Substitutions at the interface of a nanobody and a Rhizophagus lectin-domain protein

The starting design was a 118-residue nanobody (VHH) modelled against a ricin B lectin domain-containing protein from Rhizophagus. All structures and binding effects described here were inferred by computation, and none was observed experimentally. Residues are numbered sequentially along each chain, without an antibody numbering scheme.

Target sequence: MYKYFLTLHCLKTTLQNKIKMKFNLFLLLLATLLAVGSSQQQKTYTIRDPKSKLYWAADKTNHIGLQVAGAKWILTTAPGGFTISPSNNPDLYVTYKGNGNLLTLEGNIFQLNQEWIFVPSKASEHAIQLVQHSNQFANIGNNGFIIAGTNQLGWIFEEK

Starting nanobody: EVQLQESGGGLVQAGGSLRLSCAASGSISRYAIMGWYRQAPGKQREVVAVIRSGGSTDYVDSVKGRFTISRDNAKNTVYLQMNSLKPEDTAVYYCNVLLGGYGGKSEWGKGTLVTVSS

A model of the two together, with the target as the first chain:
Amino acid sequence: MYKYFLTLHCLKTTLQNKIKMKFNLFLLLLATLLAVGSSQQQKTYTIRDPKSKLYWAADKTNHIGLQVAGAKWILTTAPGGFTISPSNNPDLYVTYKGNGNLLTLEGNIFQLNQEWIFVPSKASEHAIQLVQHSNQFANIGNNGFIIAGTNQLGWIFEEK
Amino acid sequence: EVQLQESGGGLVQAGGSLRLSCAASGSISRYAIMGWYRQAPGKQREVVAVIRSGGSTDYVDSVKGRFTISRDNAKNTVYLQMNSLKPEDTAVYYCNVLLGGYGGKSEWGKGTLVTVSS
């Protein structure tokens, strides 16, 4: 009987330690997510259309097109969301210029038209929603340029 | 929606050439991007070449200098000229179109098999 009670106590303690470890791993994951957001890490991402498998890339007119080779982008925490910058020109920001218009890369001061929210949709896809206008999303326009539009297109972000 | 039909696949010796065609059931002038993709056995489908409505082209590195994408709006057809073929080019080749301004809709052909023997 006494041996039985000691065995149950050890099993209970072991189970509680396992639960504490799972909760501590969850807190560590949450802390690493907060640290990434607060540290402004220079992690870079490709942004891909899952249907065509083509990637966002800046062109020499400071517009964004879909291309075969994946350009790298920096996502930086901002008050309302994130800014999006090309890694090879990080002083430029993806900028909303009105519904149906091309997204542009501009070196302006921090503005709400340069802040984006990444909204989960299906599978690993995220819509790229403008903070300034919640009905505006990154879309695909004519000739494969990225425009602002009201359709919620999903994009794939991959750390590189 | 548009229908796409690939043709021109077949068996060819290494170093040979093939020309793939993708016939569209409607005008191709409205597509933002048209392209050729390939899927080798046991691999994911990959982009090979794209051509934009303005005529600019882009290629995956492994085919640069060997493959040429072109379009003929009068024939509603996109072509892939494949030269200096290698056994590694063996795959099912698919035509794809991307519609601009329509939520990024994409349409696929049925595919045409290219086999490059050594």

The nanobody lay across strands and loops of the target. In CDR1, Ala32 rested on target Asn142 and Asn143, and Ile33 on Leu54, Leu66 and Gly144. In CDR2, Val50 met target Leu54 and Val68, while Arg52 and Asp58 hydrogen-bonded to the backbones of Leu66 and Val68, respectively, and Ser53 and Gly54 to Asn143. In CDR3, Leu98 and Gly101 engaged target Ile140, and Ser106 lay against Lys51. Framework residues Tyr37 and Val47 reached target Ser52 and Val68. Each mutant was made from, and compared with, the best design so far, termed the incumbent.

(1) The S53N+G54N mutant was predicted to be a much stronger binder than the starting design. Both CDR2 positions kept their backbone hydrogen bonds to target Asn143. Position 53 lost its side-chain bond, but the new Asn54 packed against Asn143, and binder Val47 gained contact with target Leu54. Fuller coverage of a polar loop plausibly helped, although this mutant did not separate the substitutions. It became the incumbent.

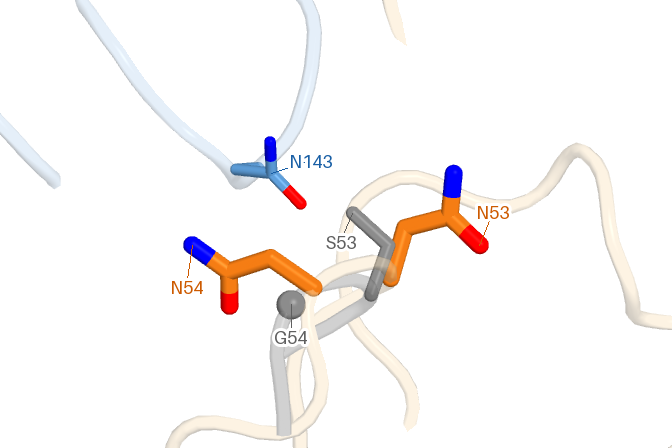
S53N+G54N beside target Asn143, with old side chains in gray, new ones in orange and target residues in blue. Here and below, any dashes link polar atoms that lie close in one sampled model; only those that persist from model to model count as bonds in the text.

(2) Modelling of L98K placed it far below the incumbent. Leu98 in CDR3 had packed against target Ile140, whereas the mutant could not be positioned reliably. Lysine probably suited this hydrophobic contact poorly, and its charge may also have conflicted with nearby target Lys51. Leucine was retained.

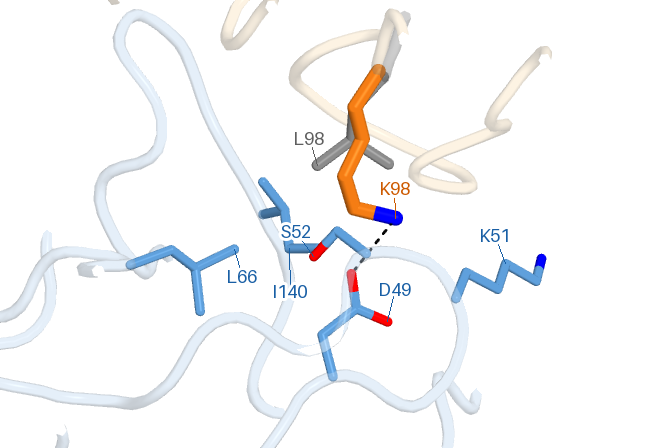
L98K with target Lys51, Leu66 and Ile140.

(3) Introduced into CDR3, G100F improved the predicted affinity. Gly100 had only grazed target Ile140 and Gly141, whereas the phenylalanine lay against Gly141 and Asn142. Binder Asn53 also gained a hydrogen bond to Asn142. The ring appeared to cover loop surface that glycine had left open, and the substitution was carried forward.

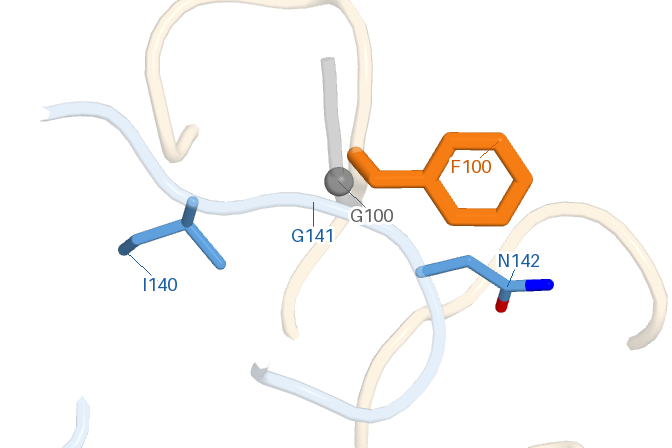
G100F with target Ile140, Gly141 and Asn142.

(4) For the R52S+F100I mutant, the computed strength of binding shrank sharply. Ser52 in CDR2 still touched target Asn143, as the arginine had, but lacked its hydrogen bond to the Leu66 backbone, presumably for want of reach. Ile100 kept contact with target Asn142 but not Gly141. Either loss could have mattered, and neither substitution was kept.

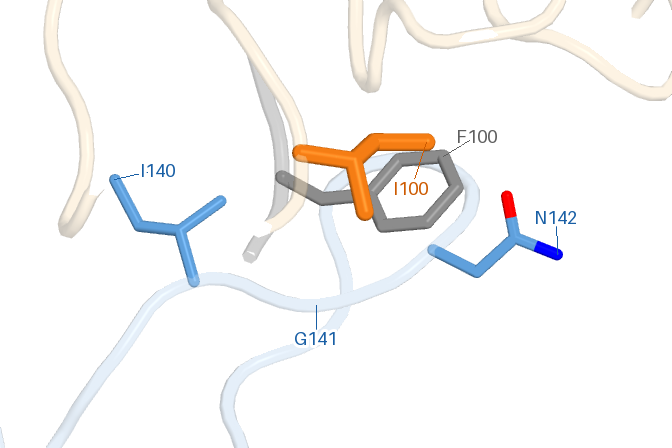
F100I with target Ile140, Gly141 and Asn142.

(5) The I33D+G103N+S106G mutant was expected to bind far more weakly than the incumbent and was discarded. No dependable arrangement of the complex emerged. Gly103 and Ser106 in CDR3 had been marginal contacts near target Lys51, whereas Ile33 had sat against Leu54, Leu66 and Gly144. A carboxylate on that nonpolar patch was the likeliest cause, though it was not tested alone.

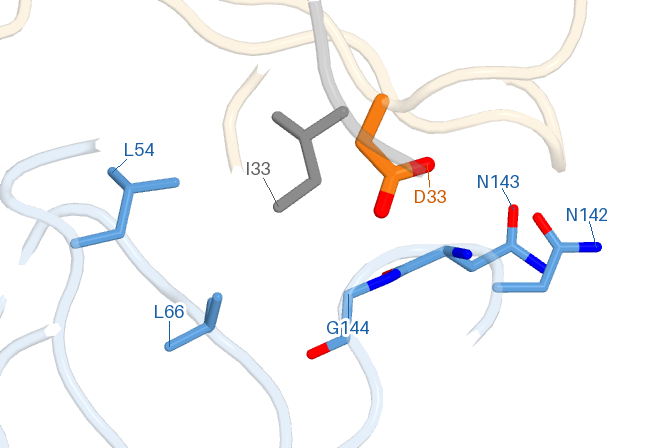
I33D, laid onto the earlier design's pose, with target Leu54, Leu66 and Gly144.

(6) The calculations put R52L+Y59F+N96R far below the incumbent, which stood. The mutant's placement was too uncertain to assign contacts. Tyr59 in CDR2 and Asn96 in CDR3 had only brushed target Val68 and Ser52, respectively. Leucine could not supply the hydrogen bond from Arg52 to the target Leu66 backbone, a possible explanation, although the bulky, charged Arg96 may also have interfered.

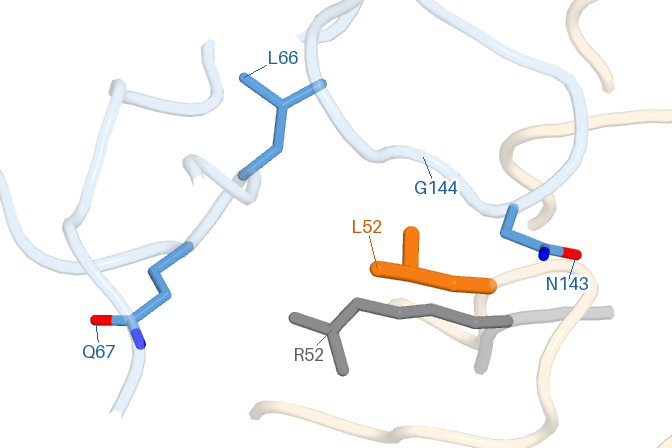
R52L with target Leu66, Gln67 and Asn143.

(7) Together, A32L+R52G severely compromised the predicted affinity and were not adopted. The binding geometry was again unresolved. Glycine removed the side chain that had linked target Leu66 and Asn143, while leucine added bulk where Ala32 had fitted against target Asn142. Their separate effects remained unknown.

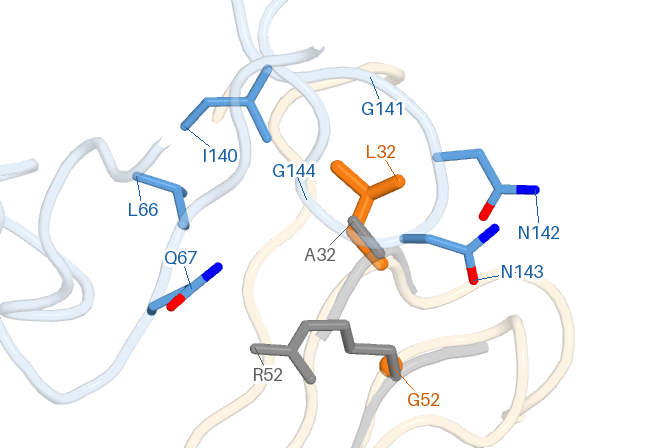
A32L+R52G, laid onto the earlier design's pose, with target Leu66, Asn142 and Asn143.

(8) With A32Y+N54I+N96L, modelled binding weakened greatly. Tyr32 contacted target Ile140 and Gly144 in place of Asn142, Ile54 touched Asn143 without the backbone hydrogen bond, and Leu96 remained peripheral. Binder Ile33 also lost contact with target Leu66 and Gly144, as did Arg52 with Asn143. The larger side chains may have displaced their neighbours, and the incumbent was kept.

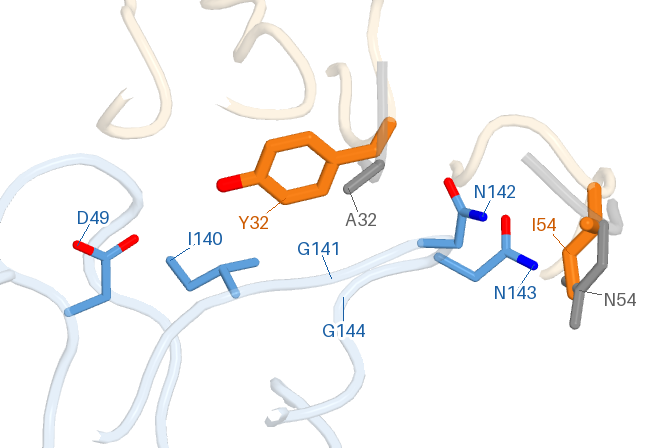
A32Y+N54I with target Ile140, Asn142, Asn143 and Gly144.

(9) The F100G+G104D+K105E mutant was a stronger predicted binder than the incumbent. Restoring Gly100 gave up the ring's packing and the bond from Asn53 to target Asn142. However, where Gly104 had made only glancing contact, Asp104 formed a salt bridge and a backbone hydrogen bond with target Lys51 and packed against Leu153. Glu105 had no persistent partner, though the charge reversal may have suited the vicinity of Lys51. All three CDR3 substitutions were carried forward, with their individual shares unresolved.

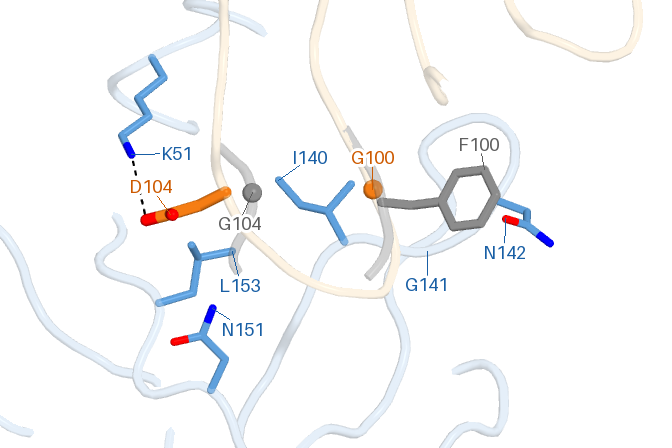
G104D and F100G with target Lys51, Ile140, Gly141, Asn142 and Leu153.

(10) Modelling placed L98N far below the incumbent. The asparagine lost the packing on target Ile140 and merely skimmed Asp49, Lys51 and Ser52, while binder Asp104 slipped off target Leu153. Since neutral asparagine, like lysine, fared badly, the position appeared to need a hydrophobic side chain. Leu98 stayed.

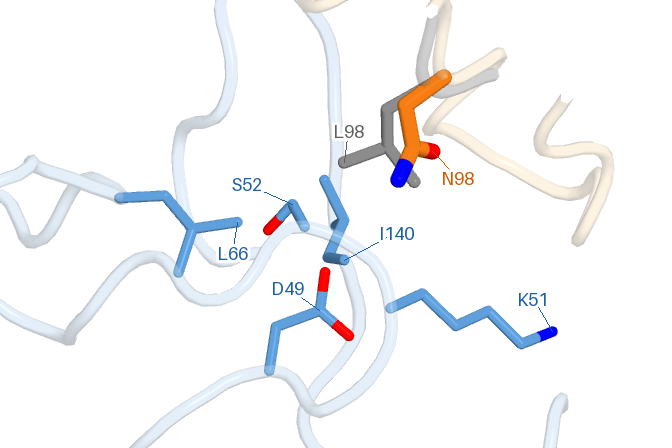
L98N with target Asp49, Lys51, Ser52 and Ile140.

(11) Introduced alone, D104N lowered the expected affinity. Asn104 kept the backbone hydrogen bond to target Lys51 and the contact with Leu153, and added contact with Ile140, but lost the salt bridge. Because the two side chains are so similar in shape, the result pointed to the negative charge as useful. Aspartate was retained.

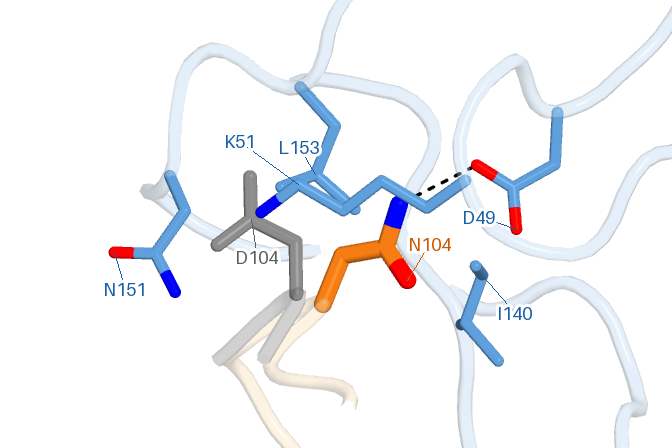
D104N with target Lys51, Ile140 and Leu153.

(12) For the N53S mutant, the predicted strength of binding persisted essentially unchanged. Serine bonded to target Asn143 through its side chain, where asparagine had used its backbone. Either small polar residue thus seemed adequate, suggesting that the first mutant's gain came mainly from Asn54. The incumbent kept Asn53.

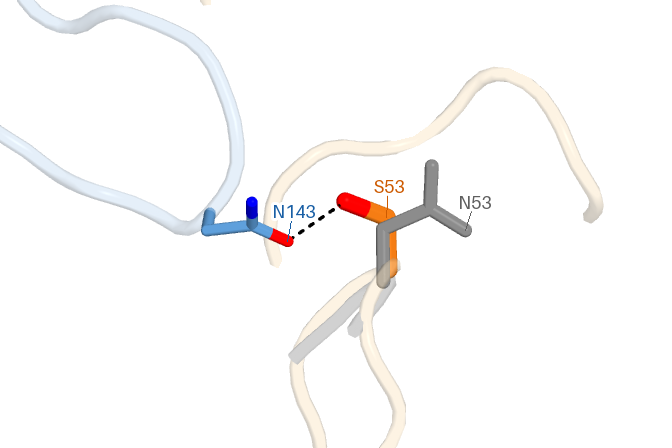
N53S beside target Asn143.

(13) The D104Y mutant was computed to be a much weaker binder than the incumbent and was set aside. Tyrosine hydrogen-bonded to target Asp49 and lay against Lys51, Ile140 and Leu153, but both the salt bridge and the backbone bond to Lys51 disappeared. Broader contact apparently could not replace these interactions, and losing both was consistent with a steeper decline than for asparagine.

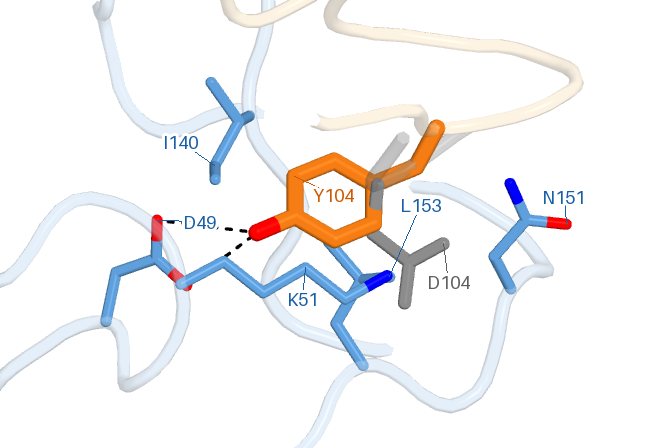
D104Y with target Asp49, Lys51, Ile140 and Leu153.

(14) The prediction for I33V+N53S+S106D fell far below the incumbent, which remained in place. The shorter Val33 lost target Leu66 and scarcely reached Leu54 and Gly144. Ser53 bonded to target Asn143, and Asp106 stayed at the fringe of Lys51. Binder Val50 and Val60 gained contact with target Val68, but Asp104 lost Leu153. As N53S alone had been neutral, the shrunken side chain at position 33 was the leading suspect, without excluding S106D.

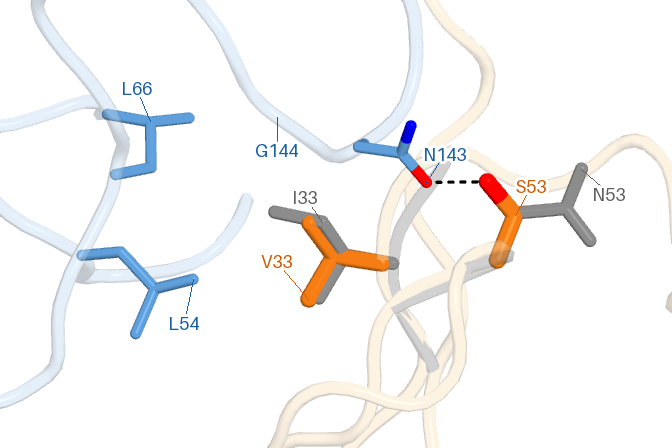
I33V+N53S with target Leu54, Leu66, Asn143 and Gly144.

(15) Introduced into CDR2, R52S+N53Y+Y59W greatly compromised the modelled affinity and were rejected. No trustworthy complex was obtained. The mutant removed the arginine that had bonded to target Leu66 and added aromatic bulk beside Asn143 and near Val68. Every mutant lacking Arg52 had now fared badly, although each carried other substitutions.

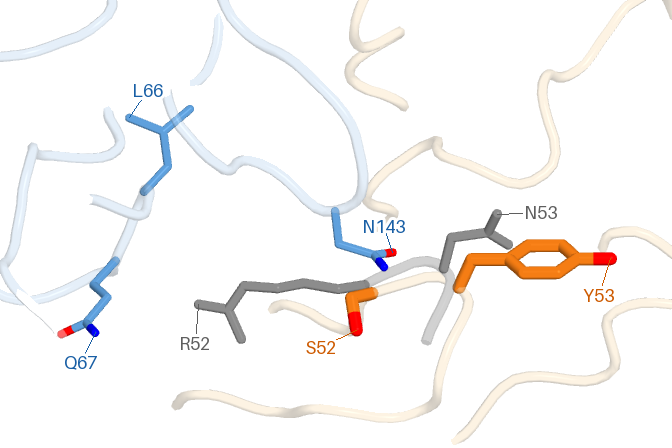
R52S+N53Y with target Leu66, Gln67 and Asn143.

(16) For the N54F mutant, the expected strength of binding dropped steeply. Phenylalanine packed on target Asn143 but lost the backbone hydrogen bond. Binder Ala32 gained contact with target Asn142 and Asn143, while Arg52 lost Asn143 and Asp104 lost Leu153, suggesting a shift of the whole binder. Asn54 was kept; its apparent advantage was to combine the bond, which glycine also made, with the packing that isoleucine and phenylalanine offered.

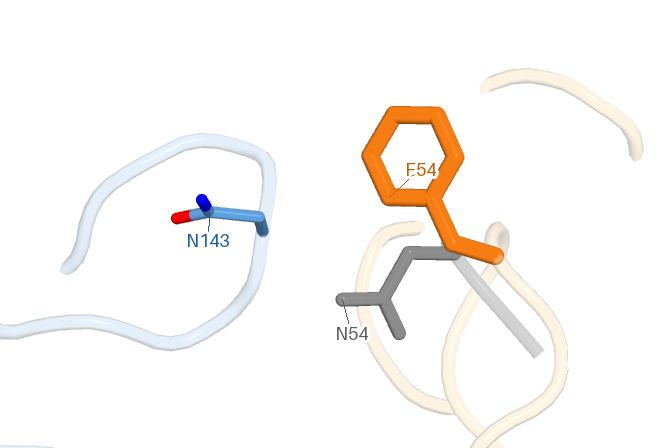
N54F beside target Asn143.

The best design overall was the ninth mutant, which differed from the start by S53N+G54N+G104D+K105E. It had a confidently modelled interface and was predicted to bind far more strongly than the starting design.

Final nanobody: EVQLQESGGGLVQAGGSLRLSCAASGSISRYAIMGWYRQAPGKQREVVAVIRNNGSTDYVDSVKGRFTISRDNAKNTVYLQMNSLKPEDTAVYYCNVLLGGYGDESEWGKGTLVTVSS

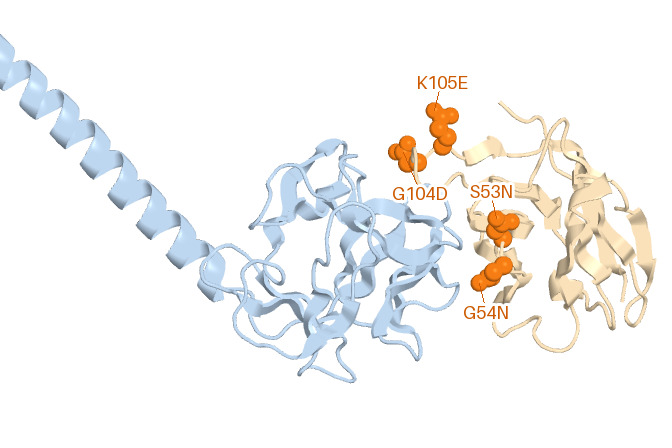
The whole final complex, with the target in pale blue, the binder in pale orange and side chains differing from the start as orange spheres.

For this target, the predictions favored hydrophobic packing flanked by specific polar contacts. The nonpolar surfaces were best served by binder Ile33 against target Leu54 and Leu66, and Leu98 against Ile140. The Asn143 loop suited asparagine at binder position 54 and asparagine or serine at 53, while target Lys51 favored the negative charge of Asp104. Arg52, reaching the target Leu66 backbone, appeared worth preserving, though it was never tested alone. Binder Tyr37, Val47, Val50, Asp58 and Gly101 completed the interface but were not varied. Phenylalanine at position 100 helped in an earlier background and was not tried alongside Asp104. The predictions argued against polar residues at 98, bulky hydrophobic residues at 54 and loss of charge at 104, and, on less direct evidence, against shortening or charging 33, enlarging 32 or replacing Arg52.